What does a binder meet on a helix that carries two aspartates three residues apart? This pair of negative charges is the most distinctive feature of a surface on the target, a RelE/ParE family toxin of a type II toxin-antitoxin system from Hyphomicrobiales. The binder is a nanobody, numbered sequentially along the chain shown. Structures and outcomes here are all computed; nobody has measured whether any of these designs binds.

Target sequence: MKHRLTPKADTDIAGILRSTRKMFGPQQVLAYAKIISDGIDMVASDPNRVNCRVQDDVGAGVKSFHLEHVSARKGSASHQLFFVLKPDEDGQEEVVILSVLHDRMTPRRRLARVLRDEEVELPTASDPRR

Starting nanobody: EVQLQASGGGLVQPGGSLRLSCAASGITVPPKIMSWYRQAPGKQREVVATIFKNNVKYYQDSVEGRFTISRDMAKNTVYLQMNSLKPEDTAVYFCNAYASGGSNSDYWGQGTQVTVSS

The aspartates are the target's D38 and D41. In the starting model, the binder's K32 (CDR1) forms salt bridges with both. Its I33 sits against target A33, K34 and S37, and its F52 (CDR2) against I13, L17, A33 and S37. Binder Y58 (CDR2) covers L17 and V29, while Y98 (CDR3) contacts K34 and hydrogen-bonds to D38. At the edge, binder D61 and E64 pair with target R18, and D106 with K34. This design is the first current lead.

## Y58G, Y98L and N104F

Problem: Explain what Y58G, Y98L and N104F together do to the binding of the nanobody.

Solution: They are predicted to impair it severely, so the current lead stays. Y58 covers L17 and V29, Y98 contacts K34 and D38, and N104 only grazes D38. With all three replaced, the model no longer places the binder with confidence. Two tyrosine side chains disappear at once, a likely loss of contact surface, but the variant cannot say which replacement matters most.

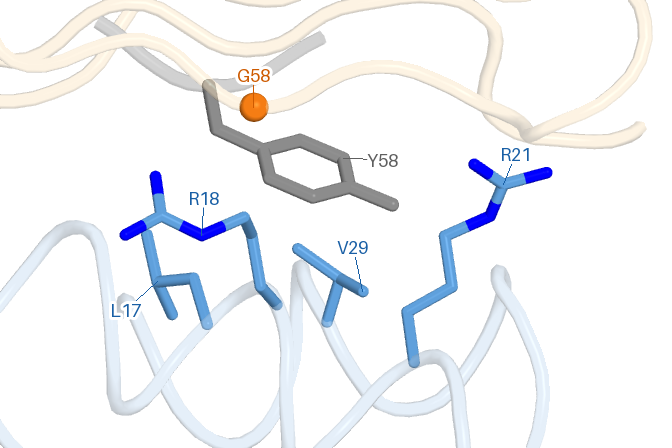
Y58G, with the old side chain in gray, the new residue in orange and target residues L17, R18, R21 and V29 in blue. Dashes in these pictures mark polar contacts in a single prediction; some don't hold up in repeat predictions, and the text doesn't count them.

## Y58L

Problem: What's the effect of Y58L on binding to the target?

Solution: Negative, by prediction, and by a large margin; Y58 is kept. Leucine is greasy enough for L17 and V29, yet the modelled complex loses its confident placement. Leucine lacks tyrosine's ring and hydroxyl, which may matter here, though the starting contacts alone don't explain so large a drop.

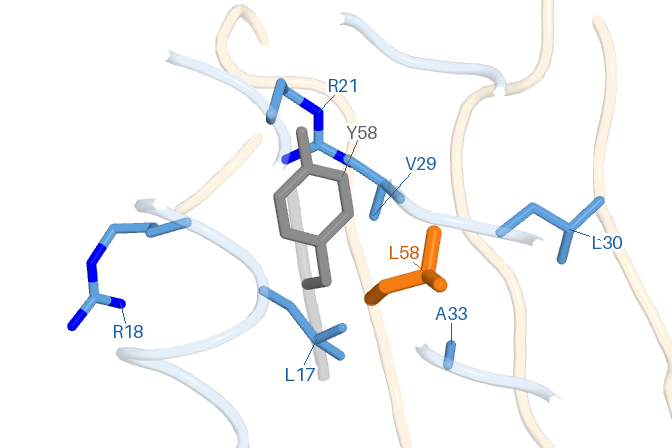
Y58L beside target residues L17, R18, R21, V29, L30 and A33.

## I33W

Problem: Evaluate I33W, in CDR1: better binder, worse binder, or equivalent?

Solution: Worse binder, the model predicts, and the current lead is unchanged. I33 touches A33, K34 and S37; W33 keeps only K34. The binder shifts, and F52 loses I13 while N54 loses L5. New contacts from T50 to L30 and from D61 to R21 do not make up for this. The likely reason is size: tryptophan is much bulkier than isoleucine.

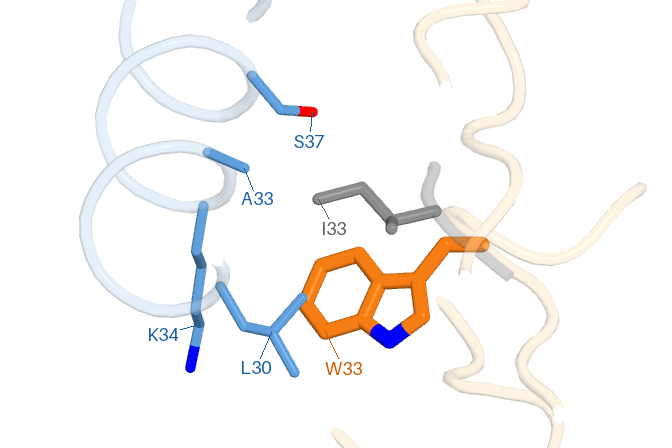
I33W and the target residues L30, A33, K34 and S37.

## S35K

Problem: Estimate whether S35K, at a CDR1 position lightly touching target L30, improves, impairs, or maintains binding.

Solution: Likely impairs, with a large predicted loss, so S35 remains. No reliable placement survives for K35. A long, charged side chain is probably a poor neighbor for greasy L30, where the small serine asks for little.

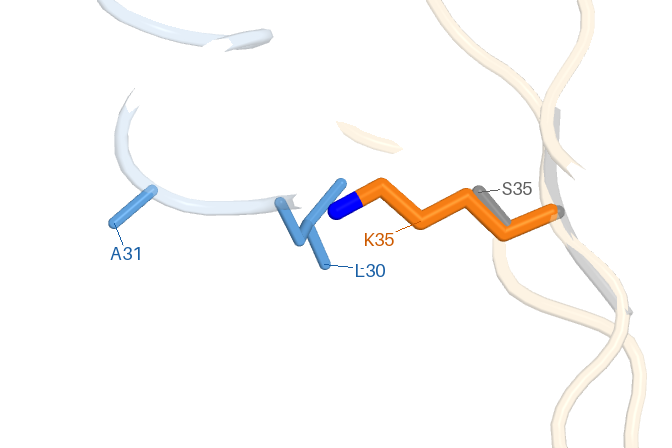
S35K laid onto the earlier design's pose, near target residues L30 and A31.

## K32E

Problem: Explain what K32E does to the binding of the nanobody.

Solution: It is predicted to impair binding, and K32 stays in the lead. K32 rests against S37 and pairs with D38 and D41. E32 reverses the charge, and the model loses confidence in the complex. Negative facing negative should repel, which is a plausible reason for the loss.

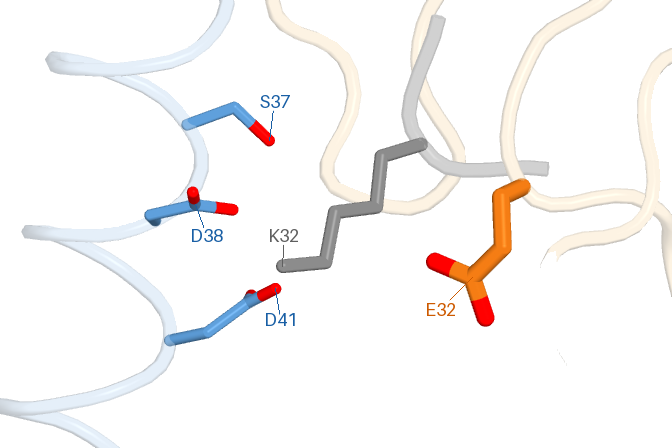
K32E facing target residues S37, D38 and D41.

## F52D

Problem: What's the effect of F52D on binding to the target?

Solution: Neutral, by prediction; the current lead is retained. F52 touches I13, L17, A33 and S37, whereas D52 holds no lasting contact with the target. Elsewhere, N54 gains a hydrogen bond to H3. The inference is that the phenylalanine's broad contact contributes less than it appears to, perhaps with N54 offsetting part of its loss.

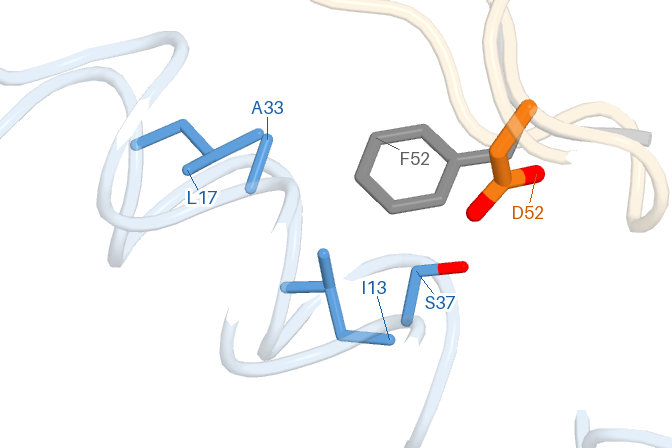
F52D with target residues I13, L17, A33 and S37.

## K32Y, Y58W and S100R

Problem: Evaluate K32Y, Y58W and S100R together: better binder, worse binder, or equivalent?

Solution: Worse binder, in the model's estimate, and none of the three is carried forward. Y32 contacts S37 and I40 but gives up the salt bridges to D38 and D41. W58 reaches R21, P26 and V29, and R100 (CDR3) gains a salt bridge with D41. The pose also moves, costing F52 its contact with S37. One new charge pair may not replace the two lost at position 32, but the replacements' effects cannot be separated.

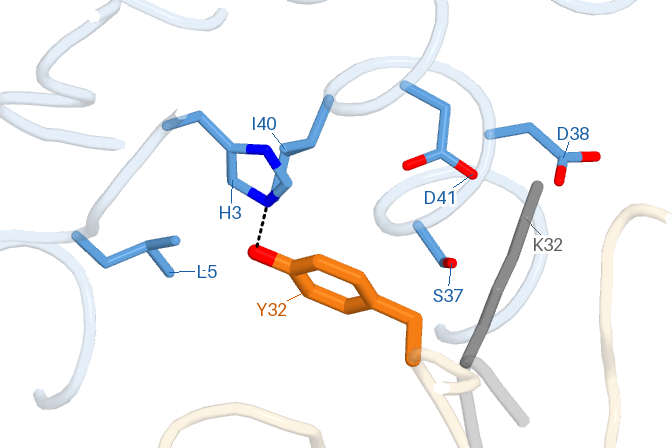
K32Y near target residues H3, L5, S37, D38, I40 and D41.

## F52M, K53Q and Y98R

Problem: Estimate whether F52M, K53Q and Y98R together improve, impair, or maintain binding.

Solution: Likely impair, so the current lead stands. M52 keeps A33 and S37 but loses I13 and L17. K53 only brushes H3 and D41, and Q53 settles on nothing. R98 loses Y98's contacts with K34 and D38. The binder shifts too, and I33 parts from A33 and S37. Placing arginine near the target's positive K34 may contribute, but the combination hides each share.

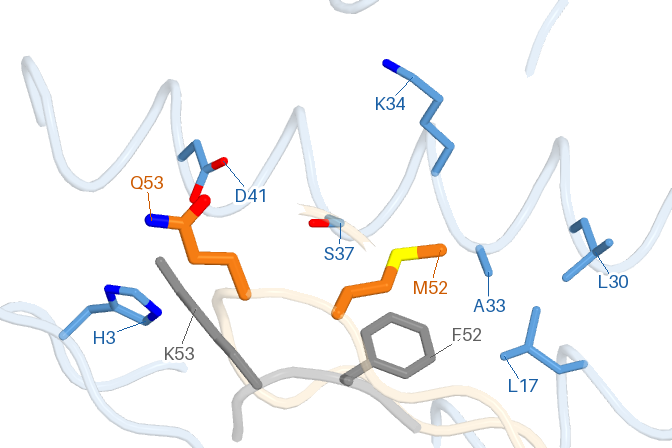
F52M and K53Q with target residues H3, L17, L30, A33, K34, S37 and D41.

## F52L

Problem: Explain what F52L does to the binding of the nanobody.

Solution: It is predicted to enhance binding, and the variant becomes the current lead. L52 makes only light contact with I13, L17 and A33, less than F52 does. Nearby, N54 gains a hydrogen bond to D10 and V56 touches A14, while Q60 loses R21. A smaller side chain may let the rest of CDR2 sit better, though the contacts do not settle the matter.

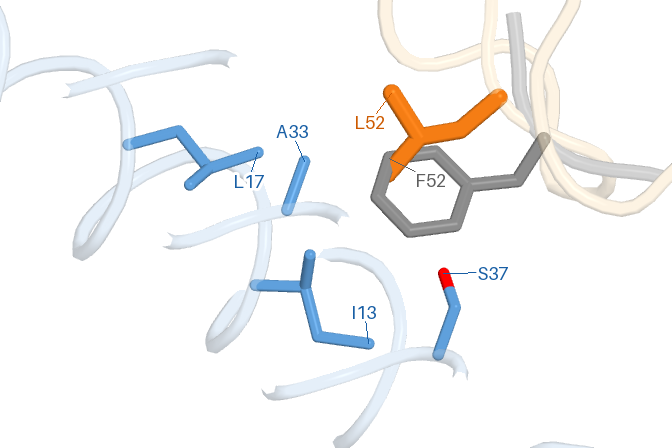
F52L among target residues I13, L17, A33 and S37.

## K32R, N54L and V56T

Problem: What's the effect of K32R, N54L and V56T together on binding to the target?

Solution: Positive, by prediction, and by a large margin; all three enter the current lead. R32 keeps the salt bridges to D38 and D41 and adds contact with D38. N54 touches L5 and hydrogen-bonds to D10; L54 gives up that bond but covers H3, R4 and L5. T56 hydrogen-bonds to D10 and contacts I13 as well as A14. K53 also pairs with D41. The set appears to match charge with charge and grease with grease, but no single replacement can claim the gain.

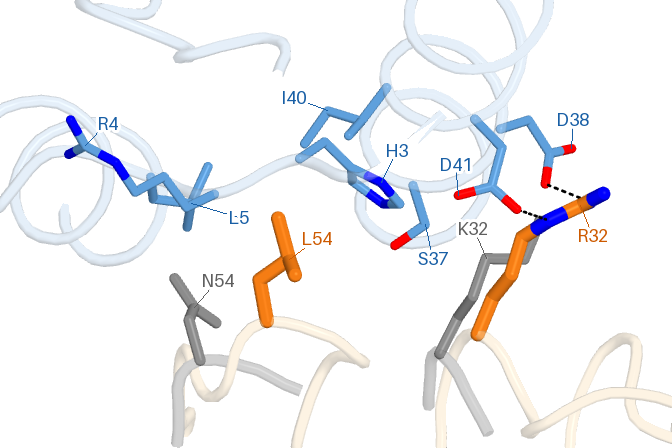
K32R and N54L with target residues H3, R4, L5, S37, D38, I40 and D41.

## N55G

Problem: Evaluate N55G, in CDR2: better binder, worse binder, or equivalent?

Solution: Better binder, the prediction says, and G55 joins the current lead. Both N55 and G55 touch D10 only faintly, so the contacts do not explain the gain. Glycine's flexibility might ease the shape of the loop, but that is only a possibility.

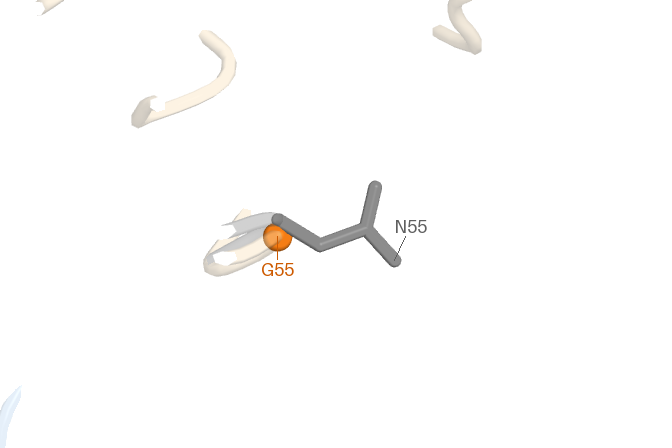
N55G, with no target residue close enough to be drawn.

## S35L, L54V and Y58Q

Problem: Estimate whether S35L, L54V and Y58Q together improve, impair, or maintain binding.

Solution: Likely impair; the current lead does not change. L35 gains contact with L30. V54 keeps L5 and adds I40 but loses H3 and R4. In the lead, Y58 touches L17, R21 and V29 and hydrogen-bonds to R21; Q58 keeps L17 and bonds to the backbone of A14 instead. Lost reach at 54 and 58 may outweigh the gain at 35, though the shares remain unknown.

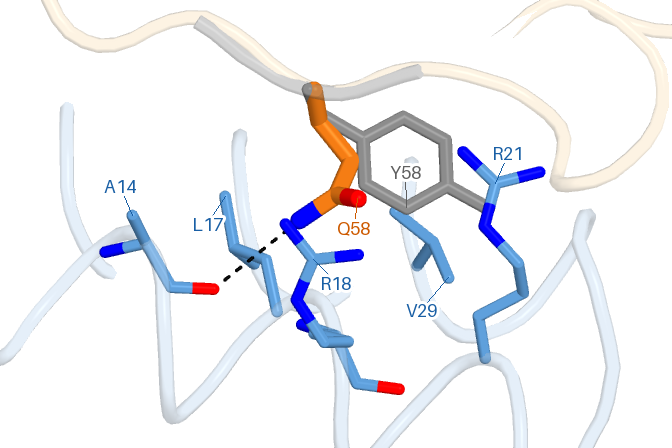
Y58Q near target residues A14, L17, R18, R21 and V29.

## R32K, Y58L and G101A

Problem: Explain what R32K, Y58L and G101A together do to the binding of the nanobody.

Solution: They are predicted to impair it, so R32, Y58 and G101 stay. K32 still pairs with D38 and D41 but makes less contact with D38. L58 holds L17 and loses V29 and R21, including the hydrogen bond. In CDR3, A101 drops a faint touch on D38. Leucine's inability to hydrogen-bond to R21 is one likely cost, but it is not isolated here.

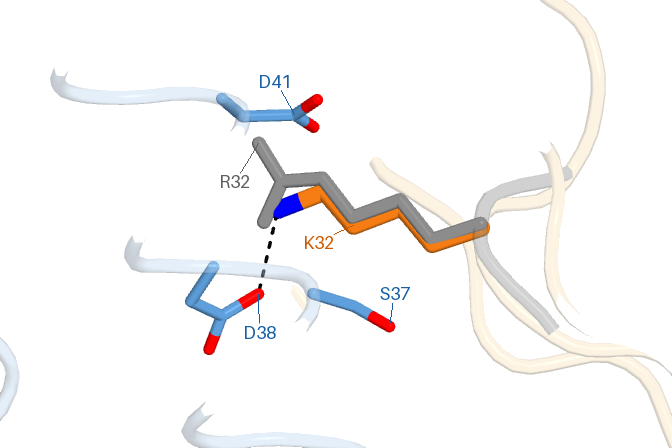
R32K with target residues S37, D38 and D41.

## Y58D

Problem: What's the effect of Y58D on binding to the target?

Solution: Neutral, by prediction; the current lead keeps Y58. D58 still touches L17 and loses V29, but it exchanges the hydrogen bond to R21 for a salt bridge. Opposite charges attract, so this pairing plausibly compensates for the missing ring.

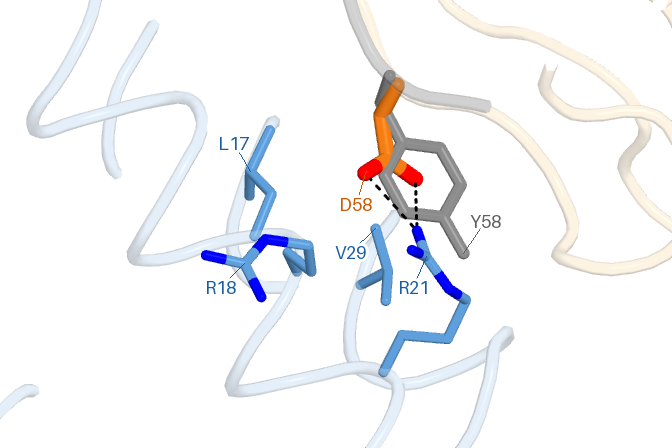
Y58D beside target residues L17, R18, R21 and V29.

## L54P

Problem: Evaluate L54P: better binder, worse binder, or equivalent?

Solution: Worse binder, with a large predicted drop, and L54 is kept. P54 loses H3, R4 and L5 altogether. The pose shifts, and R32 gives up its salt bridge with D38 for hydrogen bonds to H3 and S37. Proline is rigid and may disturb the loop.

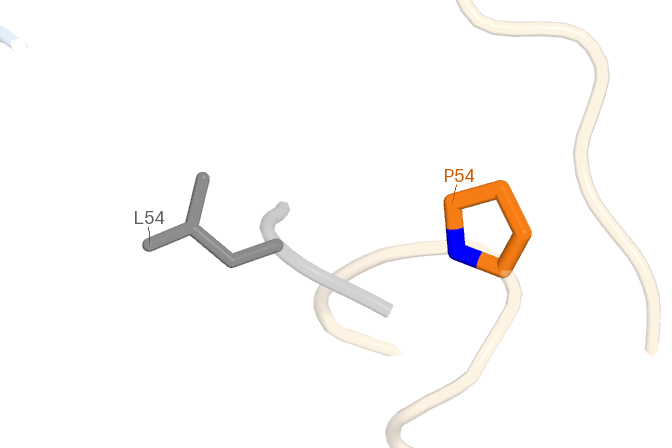
L54P, with the old binder laid onto the new pose and no target residue close enough to be drawn.

## D106E

Problem: Estimate whether D106E, in CDR3, improves, impairs, or maintains binding.

Solution: Likely maintains, so the current lead stays as it is. Both D106 and E106 form a salt bridge with K34. The shared negative charge is probably what counts, more than the small difference in length.

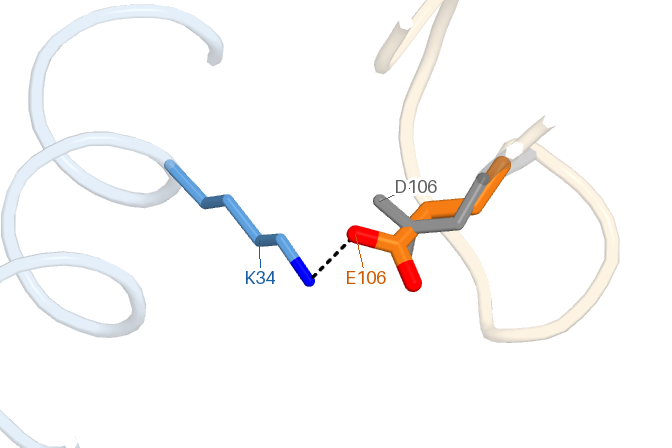
D106E facing target residue K34.

## S35F, L52Q and T56V

Problem: Explain what S35F, L52Q and T56V together do to the binding of the nanobody.

Solution: They are predicted to impair it greatly, and the current lead keeps S35, L52 and T56. F35 gains L30, and Q52 makes the same light contacts as L52. V56 touches L5, D10 and I13 but loses T56's hydrogen bond to D10, as valine has no hydroxyl. R32 also loses contact with S37 and D38. The lost bond may contribute, but the blame cannot be divided.

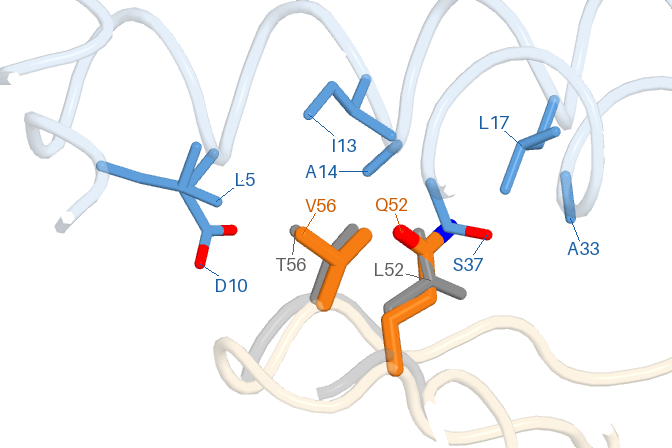
T56V and L52Q with target residues L5, D10, I13, A14, L17, A33 and S37.

## L54H

Problem: What's the effect of L54H on binding to the target?

Solution: Negative, by prediction, and strongly so; L54 remains. H54 still touches H3 and L5 and even hydrogen-bonds to H3, but it loses R4. Histidine is more polar than leucine, which may suit this patch less well, yet the contacts alone do not account for such a large fall.

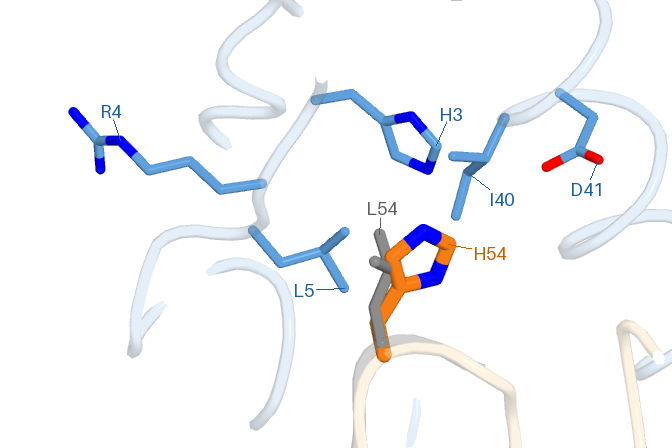
L54H near target residues H3, R4, L5, I40 and D41.

## What this target wants

Problem: Which design leads at the end, and what does it teach?

Solution: The best design is the starting nanobody with K32R, F52L, N54L, N55G and V56T, predicted to be far better than the start.

Final design: EVQLQASGGGLVQPGGSLRLSCAASGITVPPRIMSWYRQAPGKQREVVATILKLGTKYYQDSVEGRFTISRDMAKNTVYLQMNSLKPEDTAVYFCNAYASGGSNSDYWGQGTQVTVSS

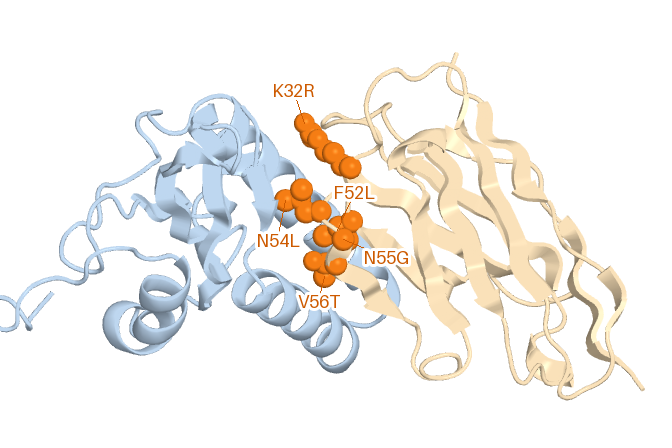
The whole final complex, with the target in pale blue, the binder in pale orange and the side chains that differ from the start as orange spheres.

The predictions favor a positive side chain at binder position 32, facing target D38 and D41. Glutamate there is disfavored; arginine sits in the best design, though its edge over lysine is never isolated. At 54 they favor leucine against H3, R4 and L5, and count heavily against proline and histidine. Position 56 seems to suit threonine, which can both touch I13 and A14 and bond to D10, but its share is untested alone.

At 58, tyrosine serves well and aspartate about equally, both engaging R21; leucine alone is strongly disfavored in the starting design. Position 33 prefers isoleucine to tryptophan, and 35 is a poor place for lysine. Position 52 needs no large aromatic, and leucine is favored over phenylalanine. Glycine is favored at 55 for reasons the contacts leave open. An acid at 106, of either length, answers K34. Binder D61 and E64 pair with R21 and R18 in the final model, so keeping those acids is reasonable, though neither is tested.